# Nanobody substitutions against Killer protein

Target, Killer protein from Enterobacteriaceae: MIMNFRHKGLRDLFLLGKTSGVIPTQVKRLRHRLAVIDAACCLADIDMPGYRLHPLSGDRDGIWAISVSGNWRITFEFVNGDAYILDYEDYH

Starting nanobody, numbered sequentially: EVQLVESGGGLVQPGGSLRLSCAASGFTFKDYIMSWVRQAPGKGLEWVATIMGNGSFSYYVDSVKGRFTISRDNAKKSLYLQMNSLRAEDTAVYYCARRSVYFGDYPGRNYFDHRGQGTLVTVSS

A model of the two together, with the target as the first chain:
Amino acid sequence: MIMNFRHKGLRDLFLLGKTSGVIPTQVKRLRHRLAVIDAACCLADIDMPGYRLHPLSGDRDGIWAISVSGNWRITFEFVNGDAYILDYEDYH
Amino acid sequence: EVQLVESGGGLVQPGGSLRLSCAASGFTFKDYIMSWVRQAPGKGLEWVATIMGNGSFSYYVDSVKGRFTISRDNAKKSLYLQMNSLRAEDTAVYYCARRSVYFGDYPGRNYFDHRGQGTLVTVSS
């Protein structure tokens, strides 16, 4: 289950359904990806077609990422079936 | 104080329907994500469905997709679960639950910070 967020707009989308803190064209994809992450029991449950689930490296070691659209992604830590520190970022 | 009171459980035949209700009080209901969870006899808690605070999005465990519908009425501070095409494996105590989701630091707490006493659903011939 999702335990906490770093990104306020993503948290408000997940908790309240508010769209004002995220890119409007990404709302549908974000909702579905958040639901998949929240329902996941293990990382394999998040390894969906088109998500491109992958670990980050270097200073971001221990962080996982999935693609949303273009360079935008959701990043998170994943421990024992729970997702932590969810963030929403434009990756260059 | 936070209170959640479930109702609408009962005995129903396979293929039947039930509508569960949850009356909420003691908090700003519209500001919280709400879930239904269930516990079959001798089993652990299973998450069933979740709905966002404004009701704009909901999602379900795969075993109930297409059969169950979660809804809320924020004016009445009420959460609902419409259960159709009920099966024997849906037999459980059903709980209305408030989610704990934090901004920033992780406090190491439960998924749900409050739940009601539950309402029993029995699906049997």

All structures and binding effects described here are computed predictions, not measurements.

## I33→A

Could I33→A weaken the interaction with the target?

Prediction: Unlikely; it should strengthen it greatly. In the binder's CDR1, I33 rests against target F14 and L15. Alanine keeps the L15 contact and adds a backbone hydrogen bond to it, perhaps because a smaller side chain lets the chains approach. This mutant becomes the working design, the basis for subsequent substitutions and comparisons.

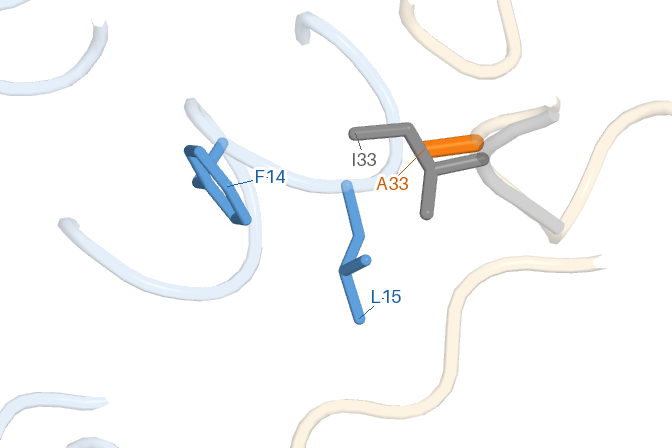
I33→A, with the old side chain gray, the new one orange, and target F14 and L15 blue. Dashes in these pictures mark polar contacts in a single prediction; the text goes by what most predictions agree on, which may be fewer bonds.

## F103→Y

Is this binder improved by F103→Y?

Prediction: It appears not; binding stays similar. Either ring at this CDR3 position lies against target R6, H7, K8 and R11, so the hydroxyl seems to add little. F103 stays.

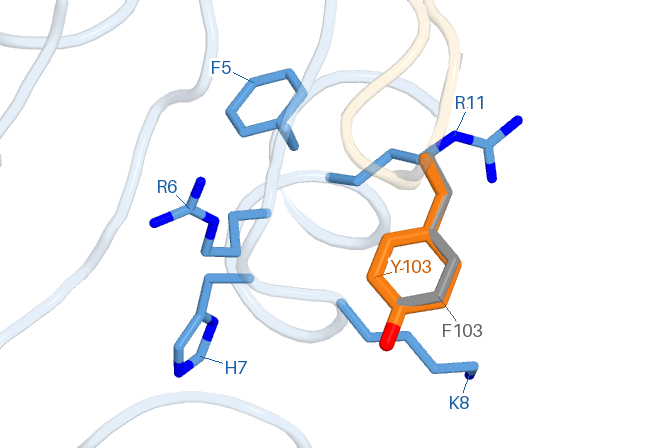
F103→Y beside target R6, H7, K8 and R11.

## K30→S

Is K30→S something I'd regret ordering, binding-wise?

Prediction: Not really; binding should be about the same. Both residues only graze target L16 from the edge of CDR1. The working design keeps K30.

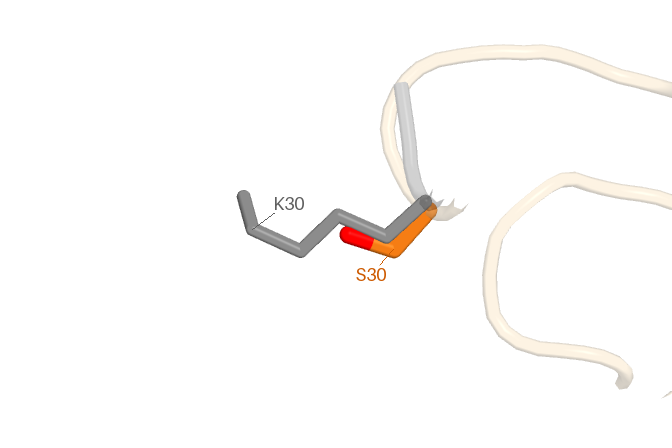
K30→S, with no target residue near enough to show.

## K30→E, Y32→S and V101→S

Could K30→E, Y32→S and V101→S weaken the interaction?

Prediction: Yes, they likely weaken it greatly. In CDR3, V101 contacts target N4, F5, F14 and L15, whereas serine only hydrogen-bonds to target R11. The CDR1 positions have little contact before or after. Lost hydrophobic packing is a plausible cause, though no substitution is isolated. None is kept.

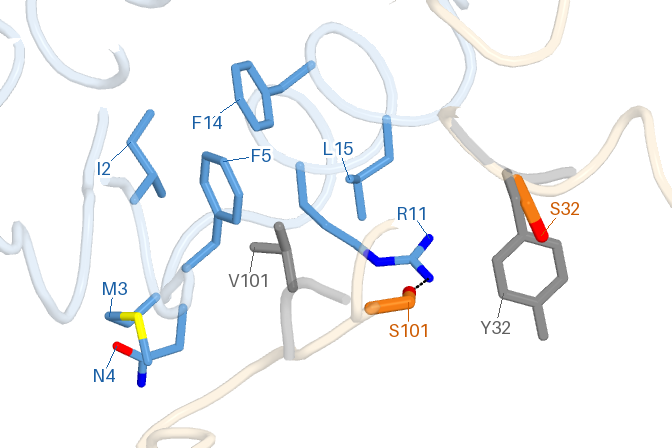
V101→S and Y32→S with target F5, R11, F14 and L15.

## D31→L

Is this binder improved by D31→L?

Prediction: It appears not; little changes. Leucine, like aspartate, touches target L16 from CDR1, while binder N54 loses its packing there. Added hydrophobicity brings no evident gain, and D31 stays.

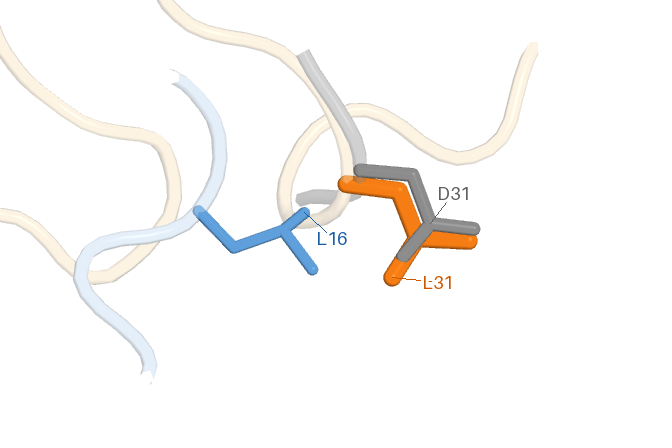
D31→L beside target L16.

## D105→G

Would I regret ordering D105→G?

Prediction: Probably; binding is expected to worsen. D105 in CDR3 forms a salt bridge with target R6. Glycine keeps a backbone hydrogen bond to target N4 but has no charge, a loss that new contacts from binder Y106 to target E77 and Y84 apparently cannot offset. D105 stays.

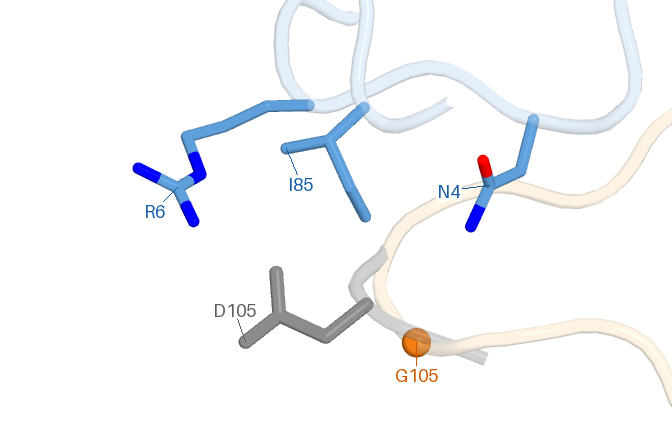
D105→G with target N4, R6 and I85.

## Y102→G

Could Y102→G weaken the interaction?

Prediction: Unlikely; it should strengthen it. This CDR3 position hydrogen-bonds to target M3 and F5 backbone to backbone, with or without its ring. Removing the ring may let the loop settle differently: binder V101 gains packing against target I2 and R11, although some other contacts go. G102 joins the working design.

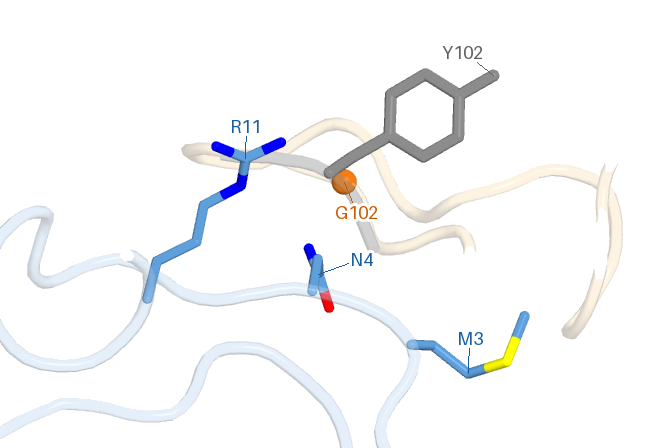
Y102→G near target M3, N4 and R11.

## G53→P, D105→G and P107→G

Is this binder improved by G53→P, D105→G and P107→G?

Prediction: It appears not; binding worsens sharply. In CDR2, proline, which lacks an amide hydrogen, touches target L16 and G17 but loses G53's backbone hydrogen bond to target L15. In CDR3, G105 gives up the salt bridge to target R6, and G107 loses contact with target M3, N4 and Y84. Any of these losses could contribute, and the mutant is set aside.

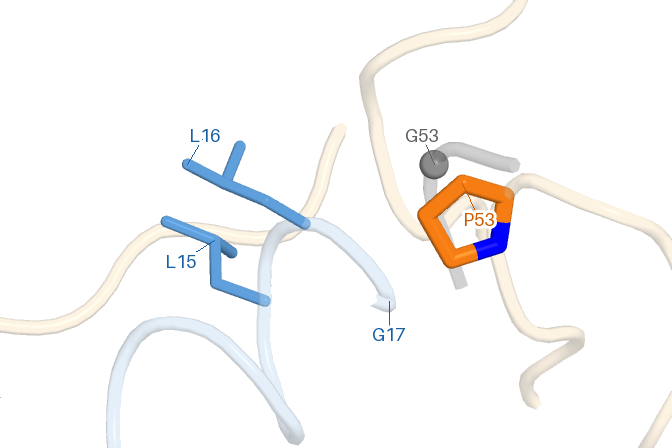
G53→P beside target L15, L16 and G17.

## F57→A

Is F57→A something I'd regret ordering?

Prediction: Probably; modelled binding gets much worse. F57 in CDR2 lies against R31 and H32 on a target helix. The mutant cannot be placed reliably, so its contacts are unknown, but the ring's broad surface may be an anchor. F57 stays.

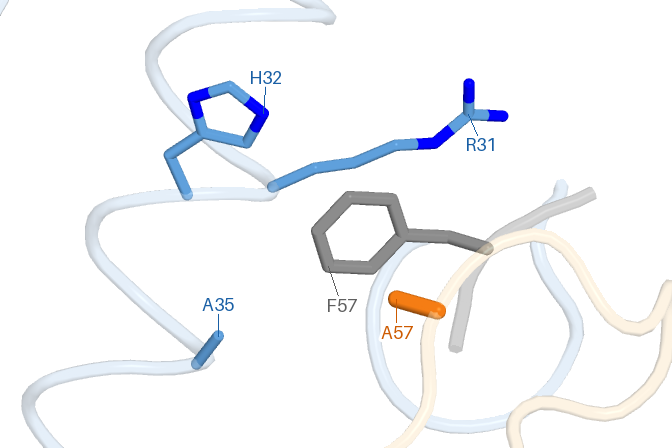
F57→A with target R31, H32 and A35.

## G53→D, F103→I and Y106→V

Could G53→D, F103→I and Y106→V weaken the interaction?

Prediction: Yes, they likely do. D53 gains a salt bridge to target R31 but loses the backbone bond to target L15. In CDR3, I103 keeps target K8 and R11 and adds F5, while position 106 still only brushes target N4. The lost bond may outweigh the gains, but the effects cannot be separated. None is carried forward.

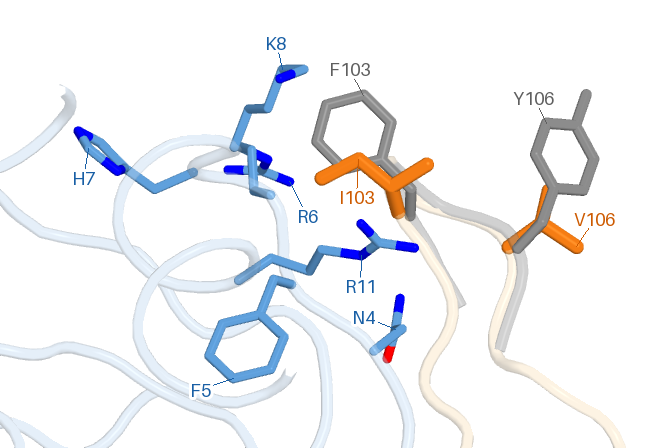
F103→I and Y106→V near target N4, F5, K8 and R11.

## R99→D

Is this binder improved by R99→D?

Prediction: It appears not; binding weakens greatly. R99 in CDR3 contacts target M1 and F14, hydrogen-bonds to the target's I2 backbone and forms a salt bridge with its D38. Aspartate loses all of this and merely skims target L15. It is probably too short, and its charge may repel D38. R99 stays.

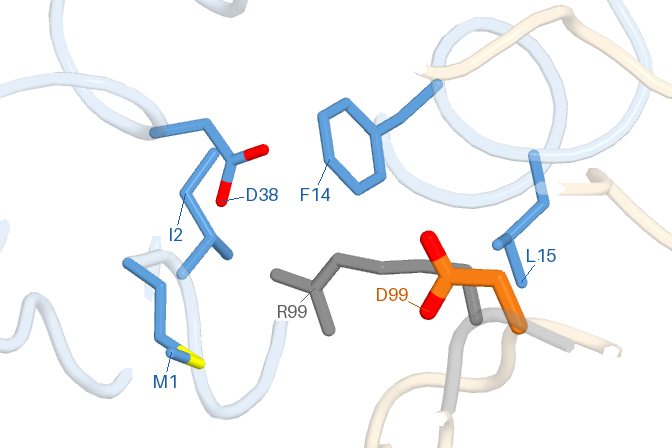
R99→D with target M1, I2, F14, L15 and D38.

## N54→V, V101→F and G108→V

Would I regret ordering N54→V, V101→F and G108→V together?

Prediction: Probably; binding should be far weaker. In CDR2, V54 loses asparagine's hydrogen bonds to target L16 and G17. In CDR3, F101 keeps its hydrophobic partners but loses the backbone bond to target R11, while V108 adds packing against target M3. Lost hydrogen bonds may explain the result, though no single substitution can be blamed. All are dropped.

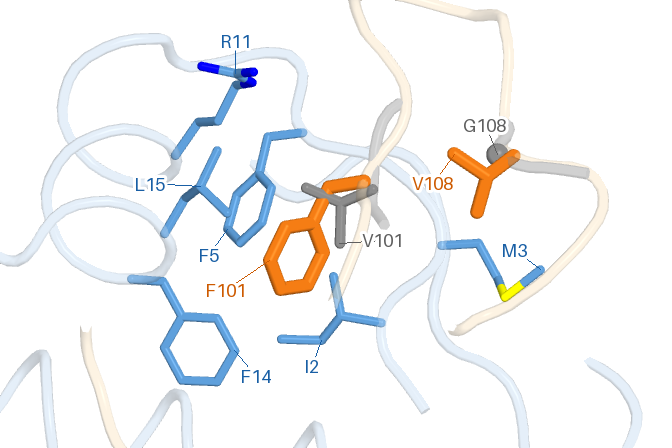
V101→F and G108→V with target M3, F5, R11, F14 and L15.

## S100→G

Could S100→G weaken the interaction?

Prediction: Yes, likely by a lot. Direct contacts do not explain this, since serine scarcely reaches target I2 and glycine scarcely reaches target M3. However, binder V101 loses its hold on target I2 and R11, suggesting that S100 supports the shape of CDR3. S100 stays.

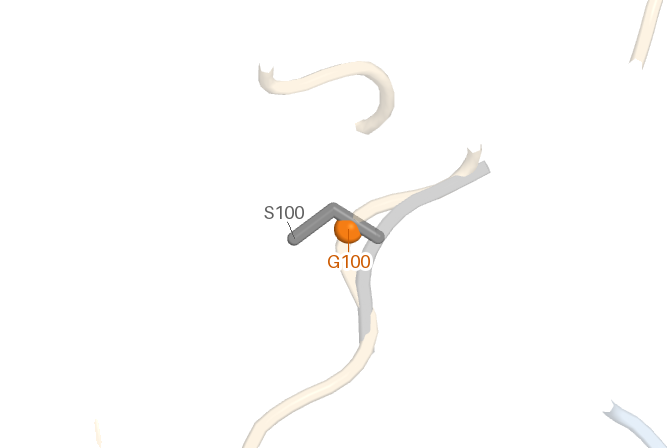
S100→G, with no target residue close enough to draw.

## S100→A, G102→D and Y111→K

Is this binder improved by S100→A, G102→D and Y111→K?

Prediction: It appears not; binding becomes much worse. Within CDR3, A100 remains marginal and D102 keeps its backbone bonds. K111 still touches target M1 and M3, trading a hydrogen bond to target D82 for a salt bridge. Binder V101 again loses packing against target I2 and R11, so the loop may be disturbed, but the cause is unresolved. The working design is unchanged.

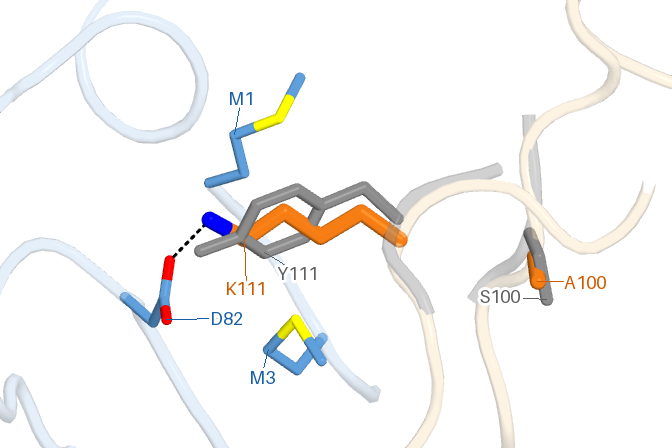
Y111→K and S100→A with target M1, M3 and D82.

## F103→M

Is F103→M something I'd regret ordering, binding-wise?

Prediction: Not really; binding should stay similar. Methionine keeps the ring's contacts with target K8 and R11 and also reaches F5, R6 and H7. Touching more residues brings no clear benefit here, so F103 stays.

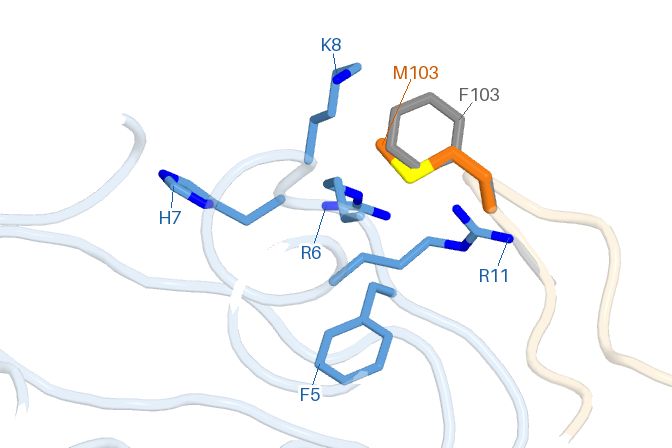
F103→M beside target F5, R6, H7, K8 and R11.

## M52→V, F103→Y and G108→P

Could M52→V, F103→Y and G108→P weaken the interaction?

Prediction: Unlikely; they should strengthen it. In CDR2, V52 keeps target G17 and exchanges L13 and F14 for L16. Y103 adds contact with target R6. P108 trades a backbone bond to target M3 for packing against it and may stiffen CDR3. F103→Y alone is neutral in an earlier background, so the gain can only be credited to the group. All are kept.

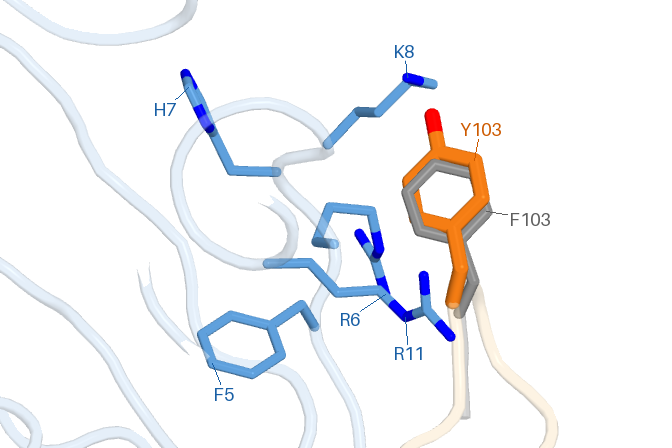
F103→Y with target R6, K8 and R11.

## The final design

The best design overall carries I33→A, M52→V, Y102→G, F103→Y and G108→P, and is predicted to bind far better than the start.

Final sequence: EVQLVESGGGLVQPGGSLRLSCAASGFTFKDYAMSWVRQAPGKGLEWVATIVGNGSFSYYVDSVKGRFTISRDNAKKSLYLQMNSLRAEDTAVYYCARRSVGYGDYPPRNYFDHRGQGTLVTVSS

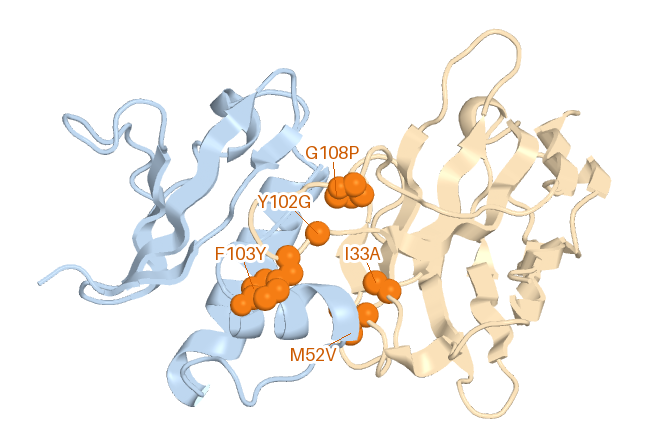
The final complex, with the target pale blue, the binder pale orange and side chains that differ from the start as orange spheres.

## What this target wants from a binder

The predictions favor close backbone pairing, with small binder residues where the chains meet: A33 and G53 against target L15, and G102 along target M3 and F5. Binder N54 extends the hydrogen bonding to target L16 and G17.

Among side chains, they favor an aromatic F57 against the target helix, a long, positive R99 for target D38, and an acidic D105 for target R6. S100 appears to support a compact, hydrophobic V101 beside target F5, F14 and L15. Binder W47, Y111 and F112 cover the target's N-terminus and Y59 bonds to its D38, though none is varied alone. V52, Y103 and P108 are favored as a set.

Binder positions 30, 31 and 103 tolerate the single substitutions tried. The predictions argue against bulk at 33 or 102, glycine at 100, removing the ring at 57, and giving up either salt bridge. Less certainly, they also discourage replacing G53, N54 or V101.